# Antibody substitutions against the DNA-binding protein HU

The target is the DNA-binding protein HU from Bacillota.

Target sequence: MANKQELVDSVAKATGLTKKDATASVDAVFASIEEALKNGEKVQLIGFGNFEVRDRAARKGRNPQTGAEIEIPASKVPAFKPGKALKEAVK

Starting antibody Fv, each chain numbered sequentially (H: heavy, L: light; target residues are unprefixed): VH: EVKLVESGEGLVKPGGSLKLSCAASGFTFSDYNMSWVRQTPEKRLDWVAYIYDKGILKYYADTVKGRFTISRDNARNTLYLQMSSLKSEDTAMYYCTRLEKLGGQYVPVVWGTGTTVTVSS VL: DIVMTQSQKFMSTSVGDRVSVTCKASQNIRNNLAWYQQKSGQSPKVVIYSANTRASGVPDRFTGSGSGTDFTLTISNVQSEDLAEYFCHQIYDVYETFGGGTKLEIK

The two are predicted to dock like this:
């Protein structure tokens, strides 16, 4: 399983950046995506996919221990929708 | 006249907390990355923490991660270091530094005069 | 972390001599190395950056050399005001580290 450090090393190798600048660049990418999502914005990465916030409506469920009906409140969840090229790449 | 002045010196017991401040003047503070570097009684220099000019990206030495928080107030031209769970190994002179981009690298060129933190029983 | 090793803690020299302070990195840091001079009672002052480039106002007798893992600060025609402790500093990694220091003494 790859981790942030391995991603940073790959970026540094591919670009010739120092480890410091590669680390800061990778961190800045994810910080920028998070900020956009906090503001309700989508992040479209053409050729890769989209980051977005989805609304989950309030709904009724069932307590699995008692069988009683319960209310599951509305929520917001972050999501990634892969683009066609990325889906094809993993086939 | 570029100037960095640290304050908040103290004598604290292990496990205690202390907040250091660094007042900056003579330059546009919000344009510069800043760091804290400490010097132990044995004269060893330890980089402590680094903060980018916008205050979004922050990095910490492993020895202080989870215990120290670097922050900045660009409106007040002030850099901070919040220290908690202090250990005797944190005893040092703490310097505030301004990074300058020299040869494509961020180098601590401007140093304050330092402020002393002593952690002992 | 990248370990920076200055193998000599003390060096003794005389005015007019040539002295070399060494620094070894535990991994390749390219030229991302700075040298600092610290005189007694003062904050550190950068003398070399990018391994071999003198900082503004630093005399020509200070020369930096090396790249990768092995670095040297050379002071030719040593003067009494060069009595100080010298530190190397890697800025290749986001987790910066210093060497342990080398104290230069005039005999």
């Amino acid at each position: 399983m790859a981790n942030k450090q391995e991603l940073v090393d790959s970026v540094a190798k591919a670009t010739g950046l120092t480890k410091k600048d590669a680390t800061a660049s990778v961190d800045a990418v994810f910080a920028s995506i998070e900020e956009a999502l906090k503001n309700g914005e989508k992040v479209q990465l053409i050729g890769f996919g989209n980051f977005e916030v989805r609304d989950r409506a309030a709904r009724k469920g069932r307590n699995p221990q008692t069988g009683a009906e319960i209310e599951i409140p509305a929520s917001k969840v972050p999501a990634f929708k892969p683009g066609k090229a990325l889906k094809e790449a993993v086939k | 006249e570029v100037k960095l002045v640290e304050s908040g010196e103290g004598l604290v017991k292990p496990g205690g907390s202390l907040k250091l401040s660094c007042a900056a003047s003579g330059f546009t503070f919000s344009d510069y990355n800043m760091s804290w570097v400490r010097q132990t009684p044995e004269k060893r220099l330890d980089w402590v923490a680094y903060i980018y000019d916008k205050g979004i990206l922050k990095y910490y030495a492993d020895t202080v991660k989870g215990r120290f928080t670097i922050s900045r107030d660009n409106a007040r031209n002030t850099l901070y270091l919040q220290m908690s769970s202090l250990k005797s190994e944190d005893t040092a002179m703490y310097y505030c530094t301004r990074l300058e981009k020299l040869g494509g690298q961020y180098v601590p060129v401007v140093w304050g005069t330092g402020t002393t933190v002593t952690v002992s029983s | 972390d990248i370990v920076m090793t200055q193998s000599q803690k003390f060096m003794s020299t005389s005015v007019g001599d040539r002295v070399s302070v060494t620094c070894k990195a535990s991994q390749n840091i390219r030229n991302n190395l700075a040298w600092y001079q610290q005189k007694s009672g003062q904050s550190p002052k950068v003398v070399i950056y990018s391994a071999n480039t003198r900082a503004s106002g630093v005399p020509d007798r200070f020369t930096g050399s090396g790249s990768g893992t092995d670095f040297t600060l050379t002071i030719s025609n040593v003067q009494s005001e060069d009595l100080a402790e010298y530190f190397c500093h890697q800025i290749y990694d986001v987790y910066e580290t210093f060497g342990g220091g080398t104290k230069l003494e005039i005999k």

Every structure and outcome here is a prediction, with no binding measurements behind it.

## CDR-L3 and the heavy-chain loops

The first mutant is H:Y52F/L:Y92N. H:Y52 rests on A24, while L:Y92 packs against T18 and K19 and makes backbone hydrogen bonds with K19 and K20. The pair is predicted to weaken binding greatly. No reliable pose emerges, so the cost cannot be assigned to the missing hydroxyl or the missing ring.

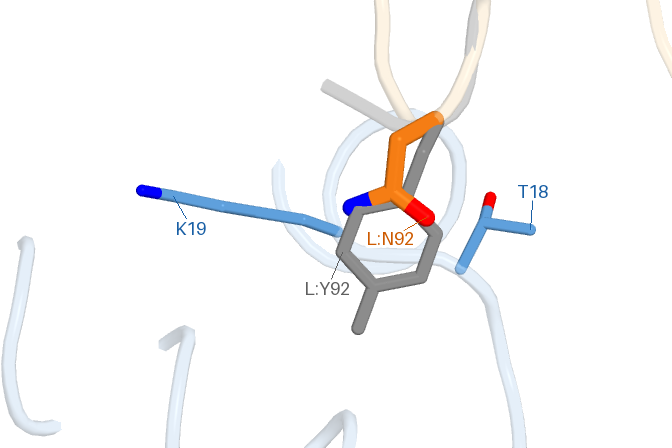
L:Y92N near T18 and K19, overlaid on the earlier pose, with the old side chain gray, the new one orange and target residues blue. The close-ups each come from a single predicted structure, whose polar contacts are dashed; the text goes by what most predictions agree on, which may be fewer bonds.

H:L99D/L:V94L changes a CDR-H3 leucine with no stable target contact and a CDR-L3 valine lying against K20 and T23. It is predicted to strengthen binding and becomes the template. Both new residues only graze K20, L:L94 also brushes T23, and L:D93 stops packing on K19. An acid near K20 may help electrostatically, though neither substitution is tested alone.

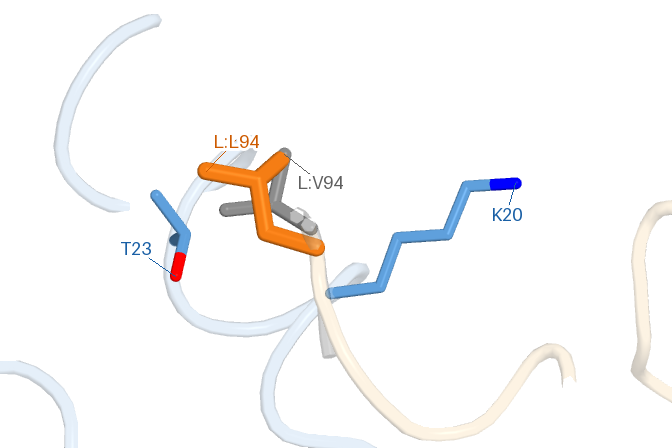
L:V94L beside K20 and T23.

H:D31S/H:G103R alters CDR-H1 and CDR-H3 residues that make no lasting contact with HU. Predicted binding is essentially unchanged, and the template stays. Neither new side chain engages the target. Elsewhere, H:D99 gains a salt bridge to K20 while H:L57 loses A28.

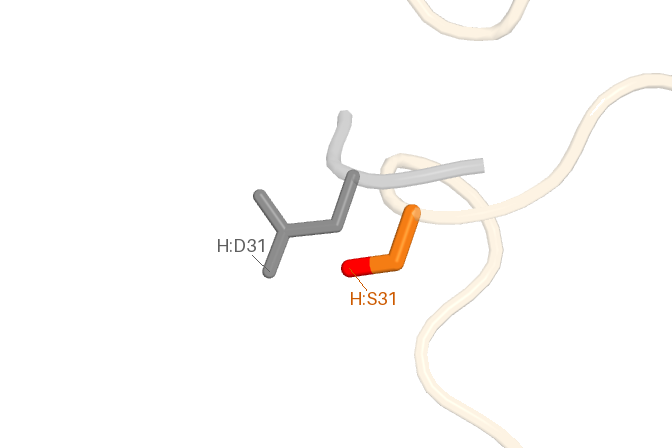
H:D31S, with no target residue close enough to draw.

Next comes H:G104Q/H:Y106W/H:P108L/L:I91S. H:G104 grazes D21, H:Y106 grazes K20 and D21, L:I91 brushes T18 and K20, and H:P108 has no stable contact. The set is predicted to strengthen binding, and all of it enters the template. H:W106 packs on K20 and hydrogen-bonds to D21, while the other new residues touch lightly or not at all. H:K101 gains a salt bridge to D21, and L:L94 settles against T23. An indole suits this spot, offering a broad face to the lysine's carbon chain and an NH to the aspartate, but the credit belongs to the group.

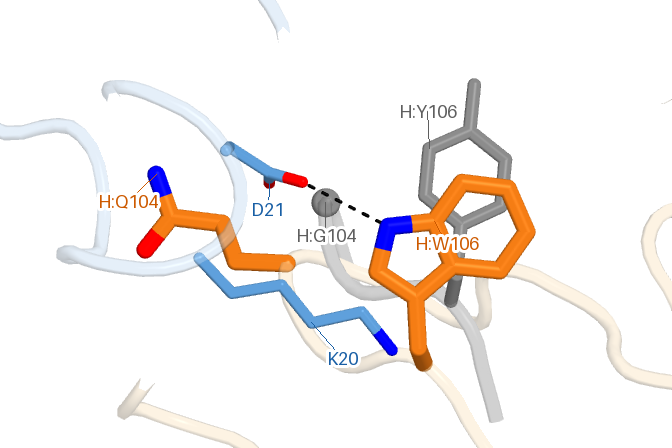
H:Y106W and H:G104Q beside K20 and D21.

## CDR-H3 and its neighbors at K20 and D21

H:D99L/H:W106Y restores two starting residues. In the template, H:D99 has no steady contact and H:W106 holds K20 and D21. The reversal is predicted to weaken binding sharply. Tyrosine keeps both interactions, but L:Y92 loses its backbone bond to K19. The smaller ring, the lost charge or both may be responsible.

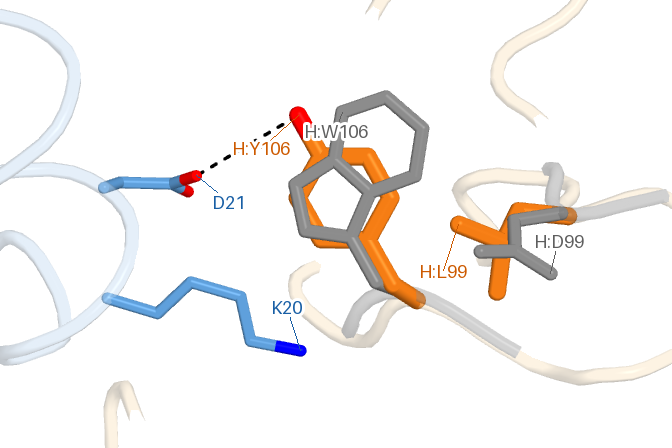
H:W106Y and H:D99L, with K20 and D21.

H:Y52D/H:W106Y/L:S91I/L:L94I replaces the tryptophan again, along with the tyrosine on A24, a serine skimming K20 and the leucine on T23. Binding is predicted to weaken. H:Y106 still engages K20 and D21, both isoleucines pack on K20, L:I94 keeps T23, and H:D99 forms a salt bridge with K20. H:D52, however, leaves A24. Added contact around K20 apparently does not make up for the aromatic surface removed.

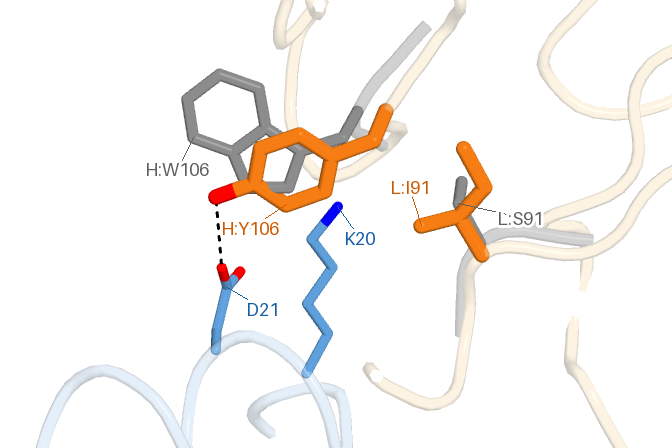
H:W106Y and L:S91I near K20 and D21.

H:W106K/L:N32S exchanges the indole at K20 and D21 and a CDR-L1 asparagine that just reaches T18. This is predicted to weaken binding severely, and the complex cannot be modelled with confidence. A lysine could pair with D21, but repulsion from K20 and loss of the ring may outweigh that.

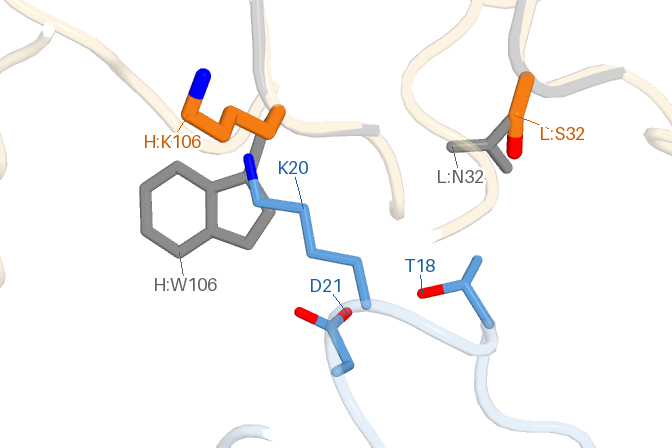
H:W106K and L:N32S overlaid on the earlier pose, with T18, K20 and D21.

H:Y50W/H:W106E changes two aromatics that pack on K20, the second also bonded to D21. The prediction is much weaker binding. Both replacements still lie against K20, but the D21 hydrogen bond is gone. Glutamate normally cannot donate that bond and may repel D21, while the extra bulk at H:50 could add to the cost.

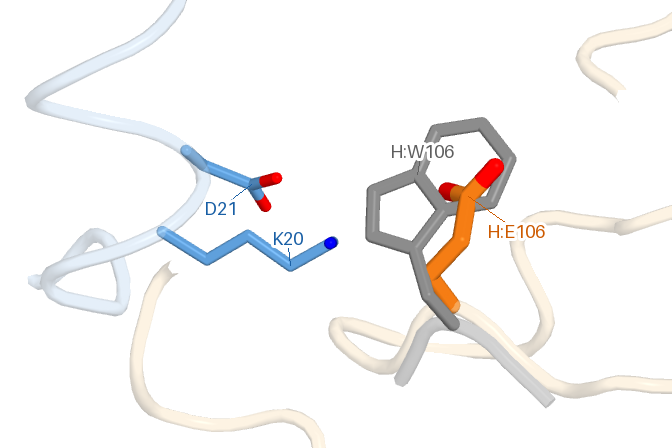
H:W106E beside K20 and D21.

H:D31S/H:W106H pairs a non-contacting position with the tryptophan on K20 and D21. It is predicted to weaken binding. Histidine preserves the packing and the hydrogen bond, and H:S31 stays clear of HU. Since H:D31S appeared in an earlier neutral mutant, the smaller ring is the likelier cause.

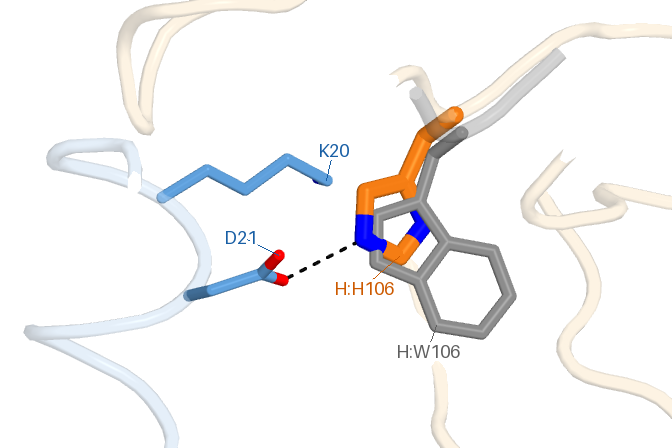
H:W106H beside K20 and D21.

## CDR-H2 and the light chain along the helix

H:L57F/H:Y59V changes the leucine covering A24, D27 and A28 and the tyrosine that packs on and hydrogen-bonds to D27. Predicted binding weakens markedly, with no dependable pose. Valine cannot supply the hydroxyl for D27, and phenylalanine may fit the helix surface poorly.

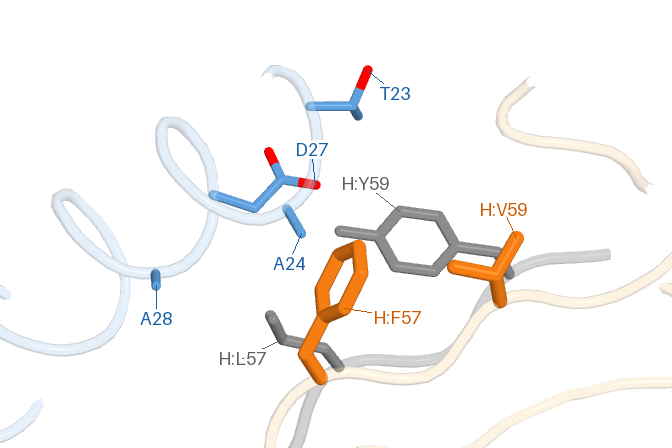
H:L57F and H:Y59V, with T23, A24, D27 and A28.

In L:Y92T/L:L94Y, the outgoing tyrosine packs on T18 and bonds to the K19 and K20 backbone, and the leucine rests on T23. Binding is predicted to stay about level, so the template is kept. L:T92 loses the T18 packing but retains the backbone bonds, L:Y94 skims K20 and T23, and L:D93 regains its packing on K19. Backbone geometry may matter more at L:92 than the ring.

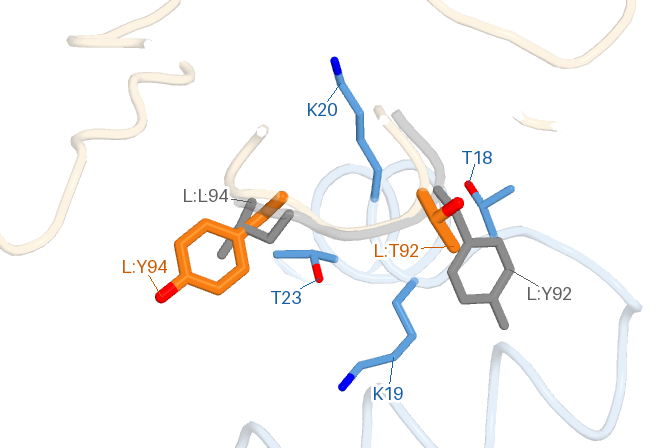
L:Y92T and L:L94Y, with T18, K19, K20 and T23.

H:Y50F/H:I56R/L:Y92Q/L:L94F revisits those light-chain contacts with T18, K19, K20 and T23, and also changes H:Y50 on K20 and H:I56, which grazes A31. The combination is predicted to weaken binding greatly. With no trustworthy pose, there are no contacts to explain why.

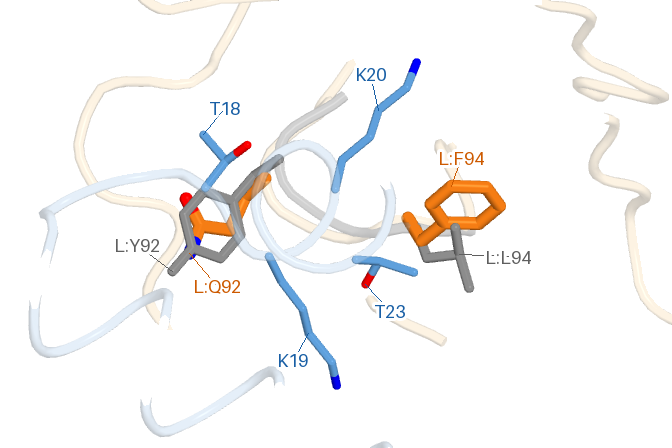
L:Y92Q and L:L94F, with T18, K19, K20 and T23.

L:S91D/L:L94I replaces the serine at the edge of K20 and the leucine on T23. Predicted binding hardly moves, and neither substitution is retained. L:I94 packs on K20 and T23, while L:D91 only brushes K20 and forms no salt bridge. Simply placing another acid near this lysine appears insufficient.

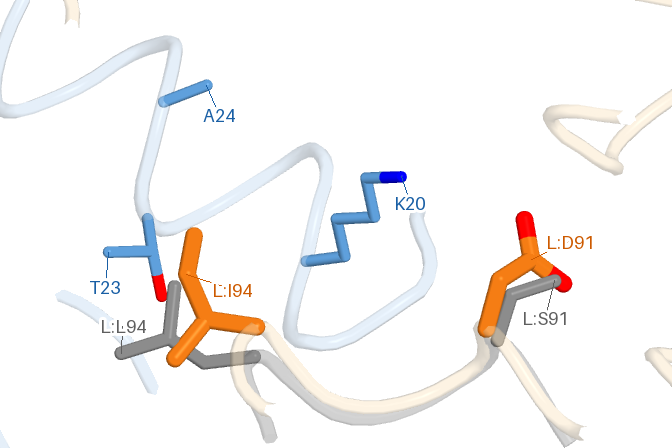
L:L94I and L:S91D near K20, T23 and A24.

## Around K19, K20 and A24

H:W106H/L:N32H swaps the tryptophan on K20 and D21 and the asparagine grazing T18. It is predicted to weaken binding substantially. H:H106 keeps both interactions and L:H32 packs on T18, so the contacts do not explain the loss. The drop exceeds that of the earlier H:W106H mutant, hinting that L:N32H carries its own cost.

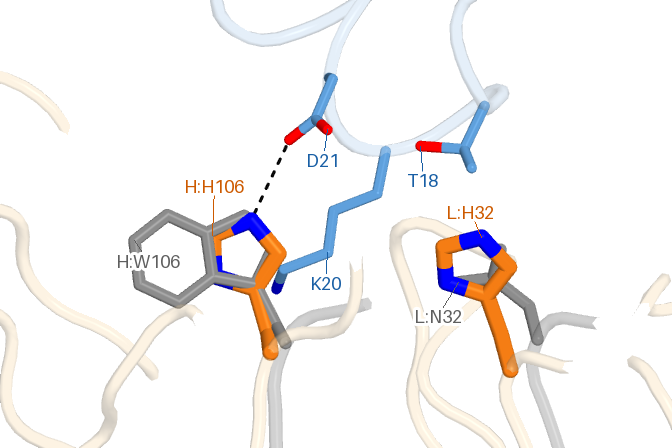
H:W106H and L:N32H, with T18, K20 and D21.

H:Y50V/L:Y95P removes a tyrosine packed on K20 and another with no stable target contact. This mutant is predicted to strengthen binding and becomes the template. Neither new residue makes steady contact with HU, but L:D93 now packs on K19 and L:L94 on K20. Proline may stiffen CDR-L3, or valine may give it room to settle.

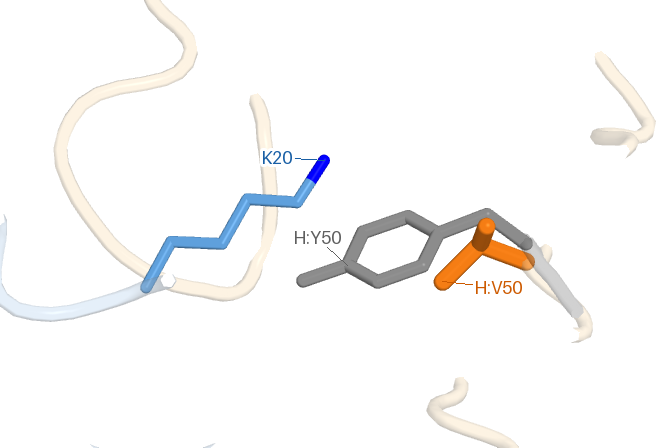
H:Y50V near K20.

H:W106Q/L:D93E changes the tryptophan at K20 and D21 and the aspartate that packs and forms a salt bridge with K19. Far weaker binding is predicted. L:E93 preserves both K19 interactions, whereas H:Q106 keeps K20 but loses the D21 bond, and L:L94 slips off T23. That pattern points more toward the missing indole than the longer acid.

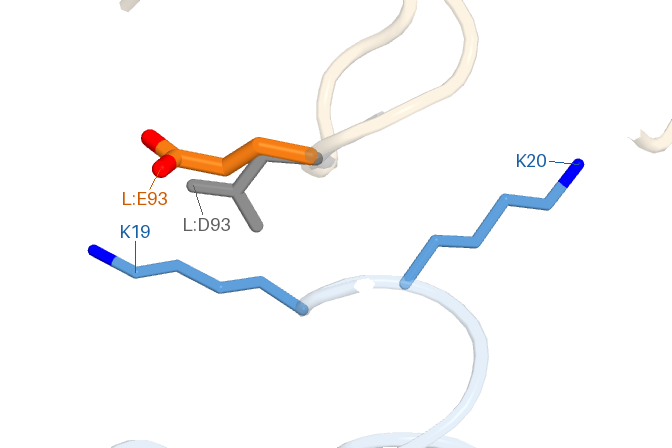
L:D93E beside K19 and K20.

H:L57A/L:D93G trims the leucine across A24, D27 and A28 and the aspartate paired with K19. It is predicted to weaken binding. H:A57 makes no stable contact, and L:G93 merely brushes K19 and K20. Lost nonpolar coverage and the lost salt bridge are both plausible causes.

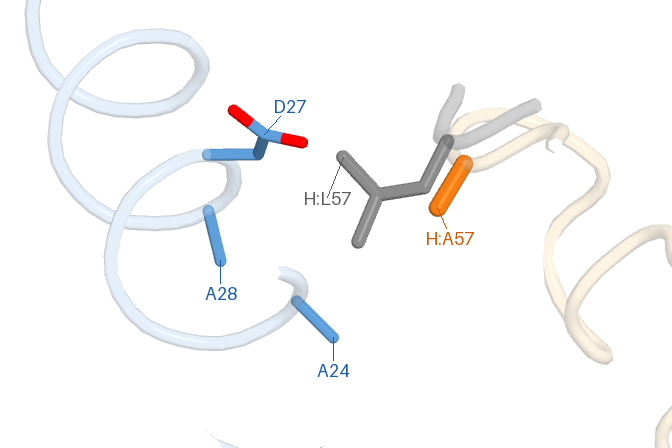
H:L57A, with A24, D27 and A28.

## What HU asks of a binder

The best design is the last template, carrying H:Y50V/H:L99D/H:G104Q/H:Y106W/H:P108L/L:I91S/L:V94L/L:Y95P. It is predicted to bind far more strongly than the starting antibody, though its modelled interface is only moderately confident.

Final sequence: VH: EVKLVESGEGLVKPGGSLKLSCAASGFTFSDYNMSWVRQTPEKRLDWVAVIYDKGILKYYADTVKGRFTISRDNARNTLYLQMSSLKSEDTAMYYCTRDEKLGQQWVLVVWGTGTTVTVSS VL: DIVMTQSQKFMSTSVGDRVSVTCKASQNIRNNLAWYQQKSGQSPKVVIYSANTRASGVPDRFTGSGSGTDFTLTISNVQSEDLAEYFCHQSYDLPETFGGGTKLEIK

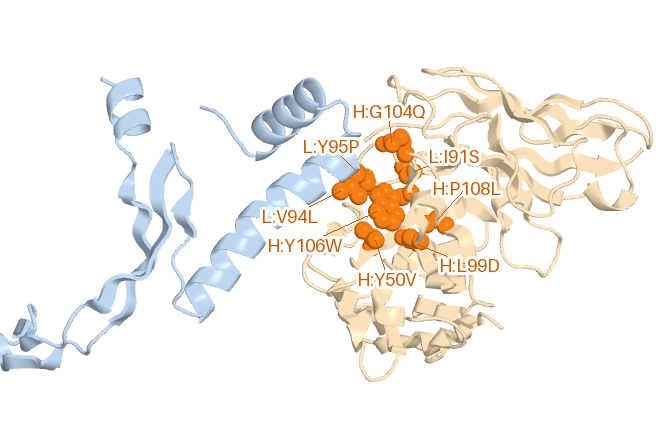
The final complex, with HU pale blue, the antibody pale orange and side chains that differ from the start as orange spheres.

The predictions favor a binder that follows the helix from K19 to A28 and complements its charges. They most consistently favor tryptophan at H:106, against K20 and D21. Every mutant replacing it fares worse, although each carries other substitutions. The favored design pairs K19 with L:D93, K20 with L:E96 and D21 with H:K101, and keeps an acid at H:99. It also retains the backbone bonds from L:92 to K19 and K20, and the bond from L:R30 to the G16 backbone.

Farther along the helix, the models favor an aliphatic residue at L:94 against K20 and T23, tyrosine at H:52 on A24, leucine at H:57 across A24, D27 and A28, and tyrosine at H:59 bonding to D27. H:50 can be small, at least alongside L:P95. The predictions argue against shrinking or charging H:106, stripping the side chains at H:57, H:59 and L:93, or treating extra contacts alone as progress.